User: How does a nanobody grip a site where greasy helical side chains lie among charged ones, next to a polar loop? The target is the heme-degrading monooxygenase HmoA from Pseudonocardiaceae.

Target: MSTAECEPETTGRVKVLLWCRYPENGEPREIEQLFDRIGDLLRGTPGLLGSELLVSLSMPGCFAVLSEWASRAEFEVWEQGSEHRSLTAGMRPFQDPLRMPKFDVLLVSRESDGAWPDGREVVPP

Starting nanobody: DVQLQASGGGSVQAGGSLRLSCVASQNTSTFGWVGWYRQVPGSQRERVALIVIDLTTYAGSVEGRFTISRDNAKNSIYLQMNNLKPEDSAVYYCRADSDDYYWGQGTQVTVSS

Backbone model:
């Protein structure tokens, strides 16, 4: 029997966050190429709304892959499929060994989305 | 549990070539990544070359000189090392996605000037 430990409701969009580190003897371009290739392989995945490669400005050498999914259920279908194992294994050499869990699945519980006046985009600065 | 055996090391003069081989106990085509690391005594192991999905990545110091390849029919991974330099002297290890705990014994490469 499952309990709702964080929220009484668990439906809605989810974000999946994977923290990684650049190899000391590598260049960011290597990671960008891998991200782009994985993005090509994920094209058309049911429920995948998009993904982003995020470079940490506060922790040199760290980056994250953030994906957004229409629902937890759709993410879980993908995560349990054979395609997931191949693609996530490809990121494993770059996963931050000091982080547990290896990735986090976060429910979008609330969104404070102001309509920006006249043409301003909702984009992180 | 996948076991990997690296071989092909040896002594060579600077400018020379060596080809390292790594034989896996099962089909390497199922791994999300495979590759080579190296270690000089007193230092951490460092990435040399990986095949990640269908991309190859190299340490900057070996790019253009080393080539990683995979032969799935032989369950083998290779590292062709050309224009070797004394800085390339190290124990070379192969790894794949399914063996987080075991590095094996590696194979020694010694490049003399």
């Amino acid at each position: 029997m499952s309990t709702a430990e964080c929220e009484p409701e668990t439906t809605g969009r989810v974000k999946v966050l994977l923290w990684c580190r650049y190899p000391e003897n590598g260049e960011p371009r290597e990671i960008e190429q891998l991200f782009d290739r994985i993005g090509d392989l994920l094209r058309g995945t049911p429920g995948l709304l998009g993904s982003e490669l995020l470079v940490s400005l506060s922790m040199p050498g760290c980056f994250a892959v953030l994906s957004e999914w229409a629902s937890r259920a759709e993410f879980e279908v993908w995560e349990q499929g054979s395609e997931h194992r191949s693609l996530t294994a490809g990121m494993r050499p770059f996963q931050d060994p000091l982080r547990m869990p290896k990735f986090d699945v976060l429910l979008v519980s609330r969104e404070s989305d102001g309509a920006w006046p006249d043409g301003r985009e909702v984009v992180p600065p | 549990d996948v076991q990997l055996q690296a071989s092909g090391g040896g002594s060579v003069q600077a400018g020379g070539s060596l080809r390292l081989s790594c034989v896996a106990s099962q089909n390497t085509s199922t791994f999300g990544w495979v590759g080579w690391y190296r270690q000089v005594p007193g230092s951490q192991r460092e990435r040399v070359a990986l095949i990640v999905i269908d991309l190859t990545t190299y340490a900057g110091s070996v790019e253009g000189r080393f080539t990683i390849s995979r032969d799935n029919a032989k369950n083998s991974i290779y590292l062709q090392m050309n224009n070797l330099k004394p800085e390339d002297s190290a124990v070379y290890y192969c790894r794949a996605d399914s063996d987080d705990y075991y590095w094996g014994q590696g194979t020694q490469v010694t490049v003399s000037s």

Model: It has to cover nonpolar surface while leaving polar groups with partners or water. All structures and outcomes here are computed, so real binding may differ. Numbering runs sequentially along each chain, without an antibody scheme, and edits are always to the binder.

User: What happens to the starting design with L50F and D54T?

Model: In CDR2, L50 rests on target P93 and D54 forms a salt bridge with target R37. The pair brings a large predicted loss, with no reliable placement of the binder. Phenylalanine may crowd the proline, and threonine gives up the charge, but their effects cannot be separated.

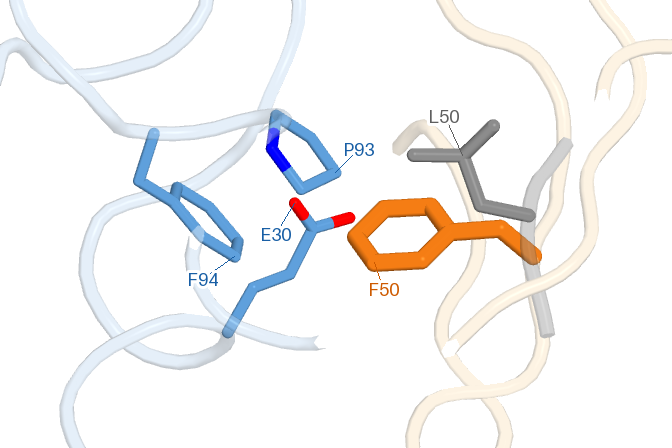
L50F near target E30, P93 and F94, with the old side chain gray, the new one orange and target residues blue. Here and below, any dashes link polar atoms that lie close in one sampled model; a bond that most other predictions lack is treated as absent in the text.

User: And W33M?

Model: W33, in CDR1, also lies against target P93. Predicted affinity rises, making this the running best. Methionine keeps that contact, binder V52 reaches target F94, and binder S98 gains a backbone hydrogen bond to target R92, although binder I53 leaves target I38 and L41. A slimmer, flexible side chain may let the surfaces settle together differently.

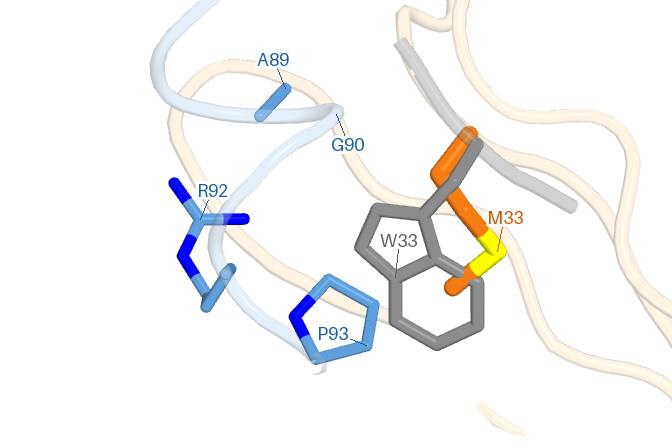
W33M beside target A89, G90, R92 and P93.

User: What does D99S do?

Model: D99, in CDR3, only grazes target R85 and R92. The variant is a poorer predicted binder. Serine grazes the same arginines, so the cost may lie in losing longer-range attraction to their positive charges.

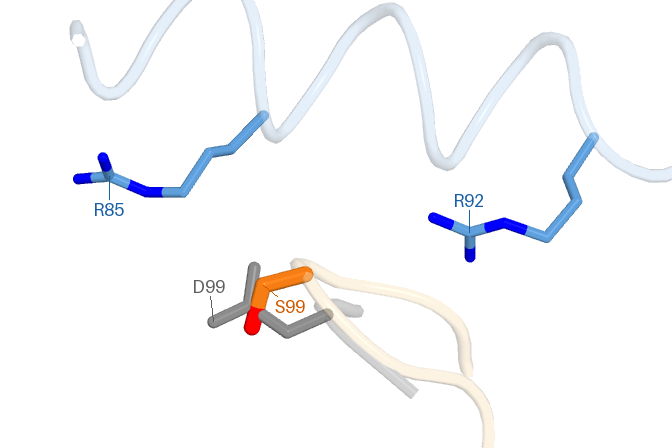
D99S with target R85 and R92.

User: How about I53L with D97N?

Model: I53 touches target L87, while D97 meets target A89 and pairs with the charge of target R92. The modelled interaction gets much weaker, and no dependable complex emerges. Losing the salt bridge is a plausible cause, though leucine's different branching could contribute.

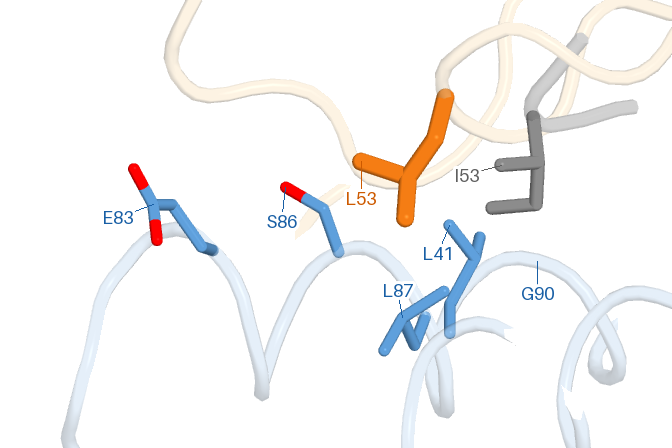
I53L among target L41, S86, L87 and G90.

User: What about I53W?

Model: The isoleucine being replaced leans on target L87. Predicted affinity is about level, so the edit is not kept. Tryptophan reaches target R37, I38, L41, L87, G90 and M91, and hydrogen-bonds to the backbone of target S86. However, binder R47 and A59 give up some of their hold on target N25, which may cancel the benefit.

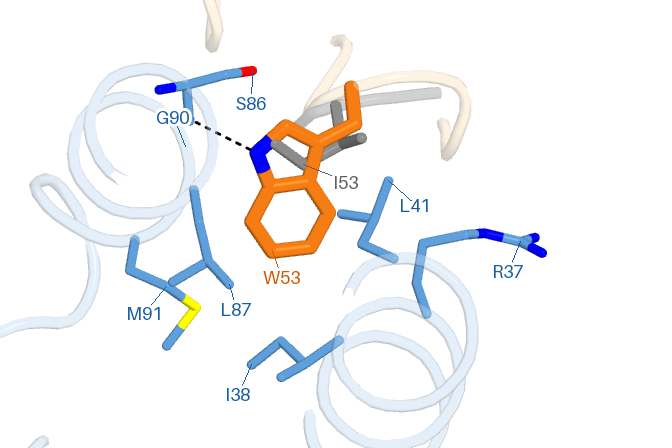
I53W with target R37, I38, L41, S86, L87, G90 and M91.

User: How does Y58D fare?

Model: Y58 brushes target N25 and E30. The edit underperforms in silico. Aspartate stays marginally in touch with target E30, and binder V52 loses target F94. Repulsion between the acids is possible, as is a loss of support that the ring gave CDR2.

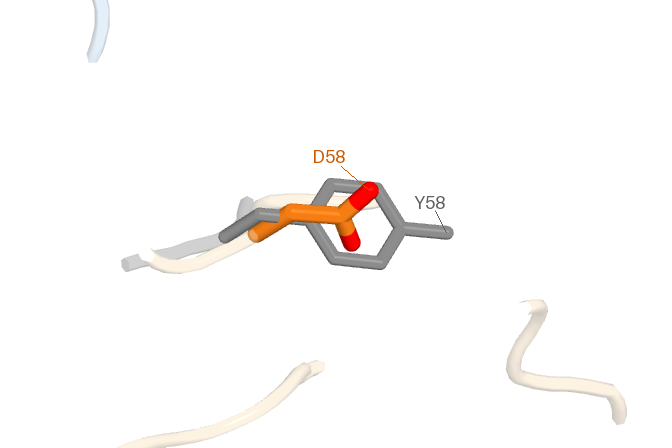
Y58D, with no target residue close enough to be drawn.

User: Suppose G32R and A59Q come together?

Model: G32 lies at the fringe of target S86, A89 and G90, and A59 sits against target N25. Predicted affinity falls sharply, leaving no trustworthy binding geometry. Both edits add bulk near the target, so either might obstruct its approach.

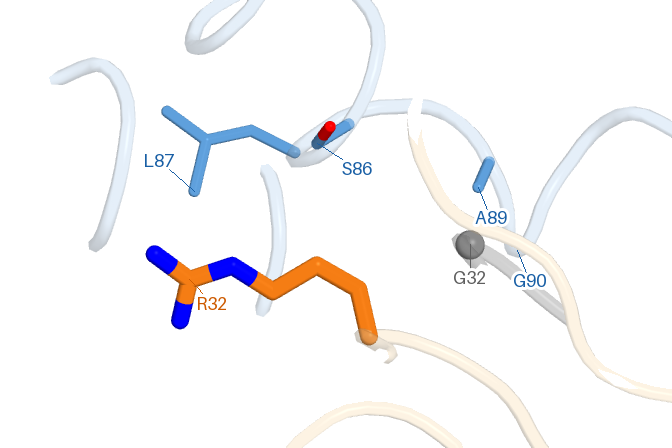
G32R near target S86, L87, A89 and G90.

User: And M33W with D97Q?

Model: M33 contacts target P93, and D97 engages target A89 and R92. This is a far poorer predicted binder, without a reliable pose. Since M33W merely restores the starting design, the collapse points to D97Q, probably because a neutral amide cannot replace the salt bridge.

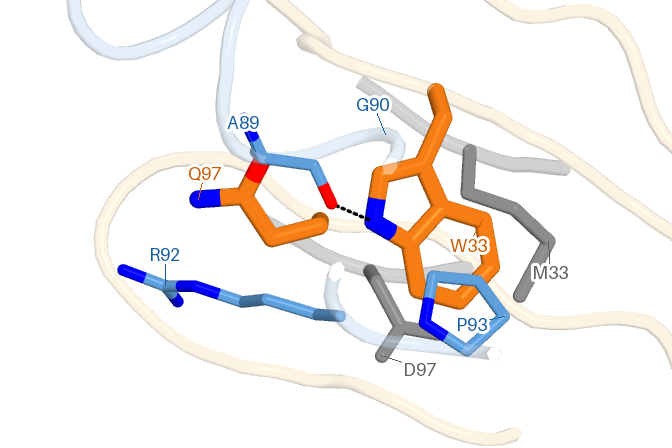
M33W and D97Q with target A89, G90, R92 and P93.

User: What follows from S98N?

Model: S98 hydrogen-bonds through its backbone to target R92. The modelled interaction is essentially unchanged, and the running best stands. Asparagine keeps the bond, as expected when the main chain supplies it. Elsewhere, binder I53 picks up target S86 while binder V52 loses target F94.

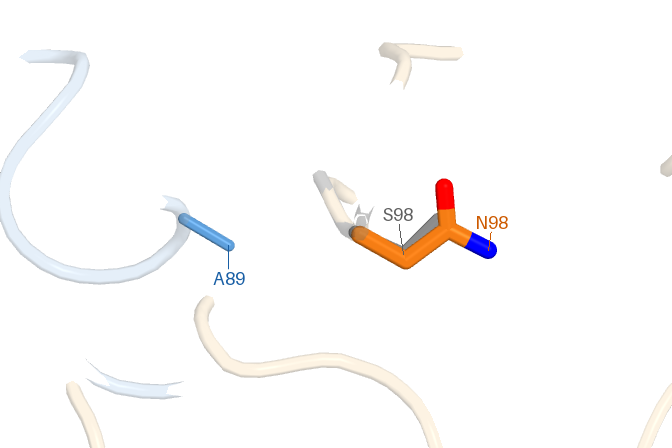
S98N beside target A89.

User: What about G32R with I53K?

Model: G32 skirts target S86, A89 and G90, and I53 meets target L87. The predicted loss is large, and the binder cannot be placed with confidence. Crowding at position 32 or a charge among the nonpolar neighbours of position 53 could each explain it.

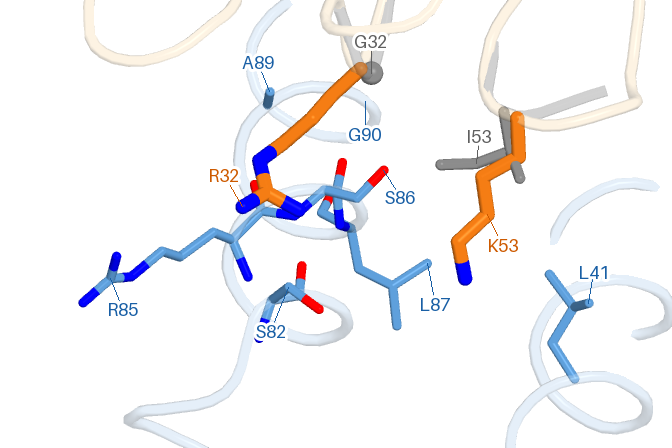
G32R and I53K laid onto the earlier design's pose, near target L41, R85, S86, L87, A89 and G90.

User: And I53H alone?

Model: Again the original contact is with target L87. Predicted affinity drops steeply, with no credible complex. Since isoleucine and tryptophan are both accommodated, histidine is probably too polar for this patch, and too small to reach as far as tryptophan.

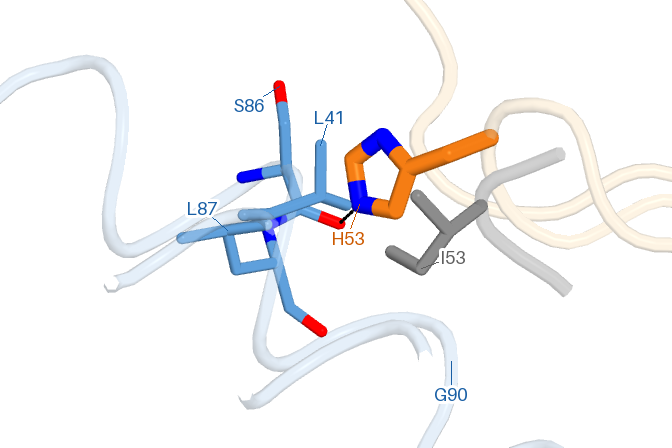
I53H among target L41, S86, L87 and G90.

User: What does Y58Q give?

Model: The tyrosine makes only glancing contact with target N25 and E30. The modelled interaction gets weaker. Glutamine has the same light contacts, so these do not explain the result. Because a neutral replacement also loses, charge repulsion alone is an unlikely account of this position, and the ring may help shape the binder.

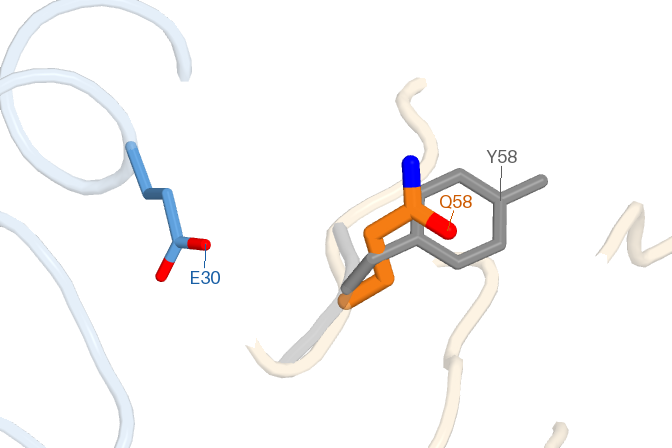
Y58Q near target E30.

User: How do T57F and D100N fare?

Model: T57 scarcely reaches target E30, and D100 scarcely reaches target R92. Together they outperform the running best in silico and are carried forward. F57 presses against target E30 and F94, while N100 stays peripheral. Binder I53 regains target I38 and L41, and binder V52 loses target F94. The ring's added packing is a likely contributor, though neither edit is tested alone.

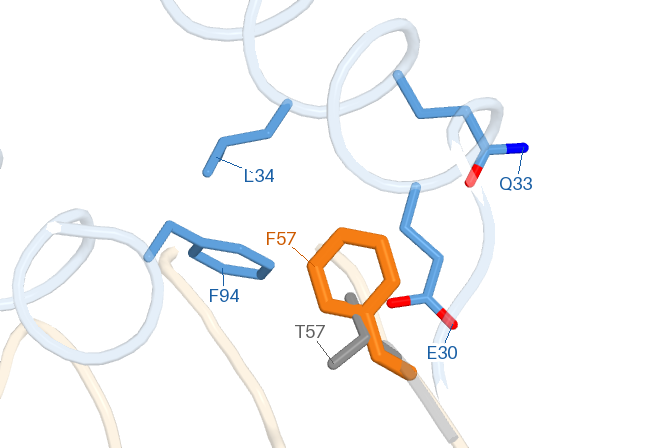
T57F with target E30, Q33, L34 and F94.

User: What happens with F57R and Y58R?

Model: F57 lies against target E30 and F94, while Y58 skims target N25 and E30. The variant underperforms badly in silico, with no convincing docked arrangement. Despite the nearby acid, arginines may be unable to repay the loss of both aromatic rings.

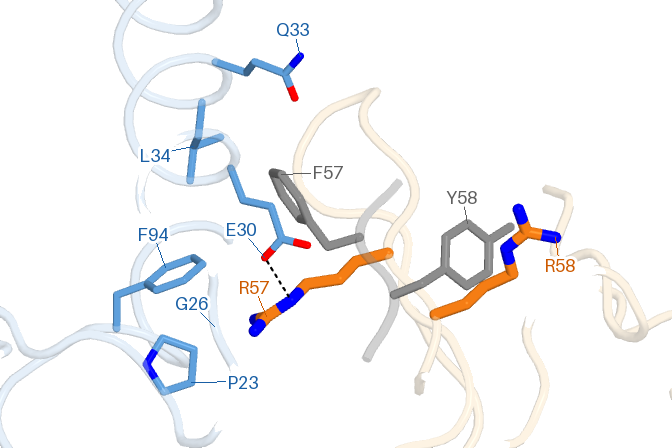
F57R and Y58R near target P23, G26, E30, Q33, L34 and F94.

User: And D54N with F57Y?

Model: D54 makes the salt bridge to target R37, and F57 covers target E30 and F94. A large predicted loss follows, and the pose becomes uncertain. Similar shapes can hide different chemistry: asparagine removes a charge, and tyrosine may push a hydroxyl into nonpolar surroundings. Either could be responsible.

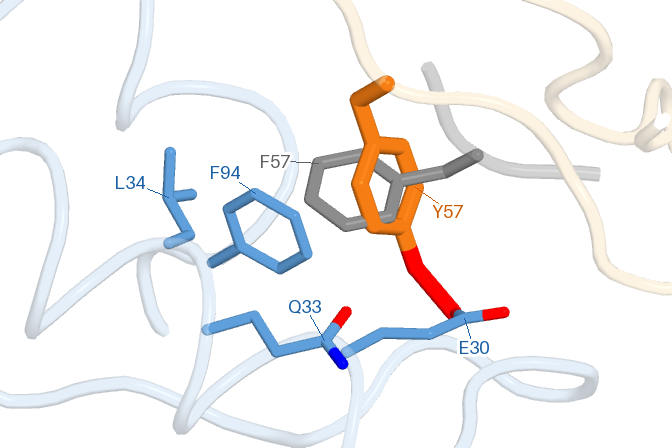
F57Y beside target E30, Q33, L34 and F94.

User: What does D99S do on the present running best?

Model: Here D99 rests against target R85. Predicted affinity holds roughly steady, and the edit is left behind. Serine only brushes target R85 and R92. Its earlier cost therefore seems to depend on the surrounding sequence, in a way the contacts do not explain.

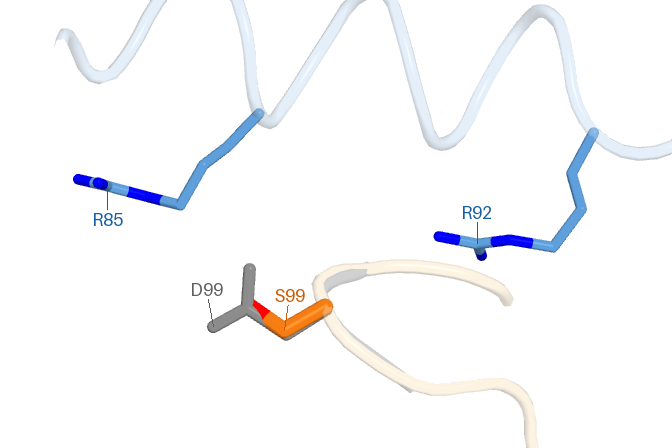
D99S near target R85 and R92.

User: And N100Y?

Model: N100 is just within reach of target R92. There is no appreciable predicted change, so asparagine stays. Tyrosine makes equally faint contact, suggesting that this side chain lies mostly outside the interface.

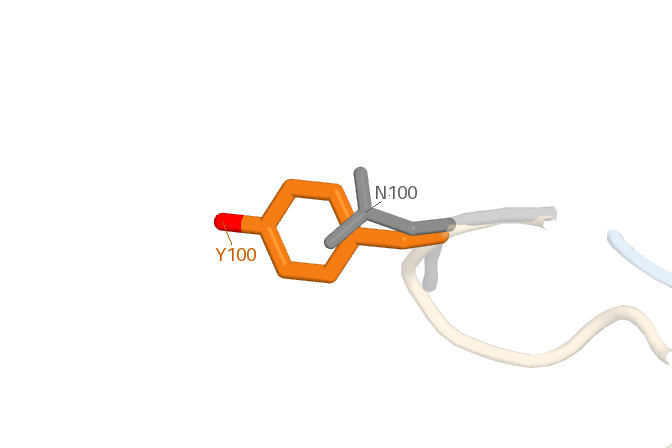
N100Y, with no target residue near enough to be drawn.

User: What about I53W, S98N and D99E together?

Model: I53 touches target I38, L41 and L87, the S98 backbone bonds to target R92, and D99 meets target R85. The combination yields a predicted gain and becomes the running best. W53 keeps isoleucine's partners and adds target L34, R37, G90 and M91, plus a hydrogen bond to the target's S86 backbone. N98 retains its bond, and E99 keeps target R85 while adding a backbone hydrogen bond to target R92. Binder V52 and L55 both lose target L34.

I53W and S98N were each neutral earlier, but this time tryptophan fits without loosening the hold on target N25. That may matter, although no single edit can take the credit.

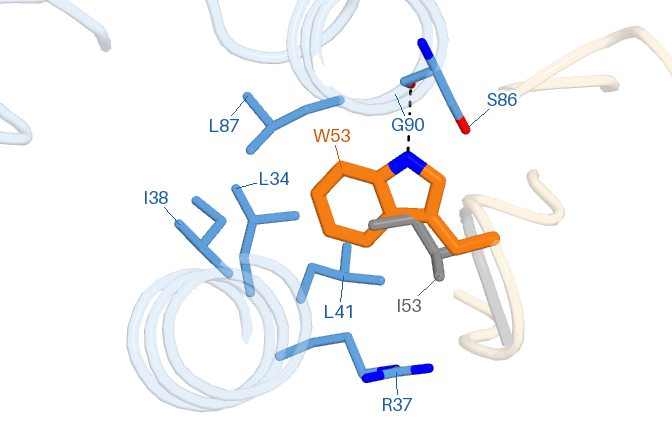
I53W among target L34, R37, I38, L41, S86, L87 and G90.

User: Which design is best overall?

Model: The one carrying W33M, I53W, T57F, S98N, D99E and D100N. It is a far better predicted binder than the start, with a confidently modelled interface.

Its sequence: DVQLQASGGGSVQAGGSLRLSCVASQNTSTFGMVGWYRQVPGSQRERVALIVWDLTFYAGSVEGRFTISRDNAKNSIYLQMNNLKPEDSAVYYCRADNENYYWGQGTQVTVSS

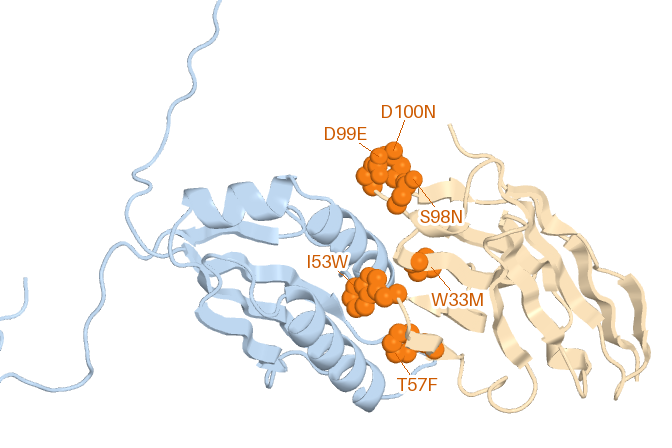
The whole final complex, with the target pale blue, the binder pale orange and side chains that differ from the start as orange spheres.

User: So what does this target want from a binder?

Model: The predictions favor a nonpolar centre. That means tryptophan at binder position 53, or else isoleucine, against target I38, L41 and L87, and phenylalanine at 57 against target L34 and F94. Binder M33 and L50 cover target P93, with methionine preferred to tryptophan at 33.

Around that centre, they favor complementary charges: binder D54 with target R37, binder D97 with target R92, and binder R47 with target E30. Binder R47 and G60 also hydrogen-bond to target N25, though neither is varied. Tyrosine is preferred at binder position 58 despite its light contact, while 98 and 100 are more permissive and the value of an acid at 99 depends on context.

The predictions argue against histidine at 53 and against neutralizing D97. They also disfavor removing the acid at 54, adding bulk at 32, 50 or 59, lysine at 53, and arginine or tyrosine at 57, although those warnings rest on combined edits.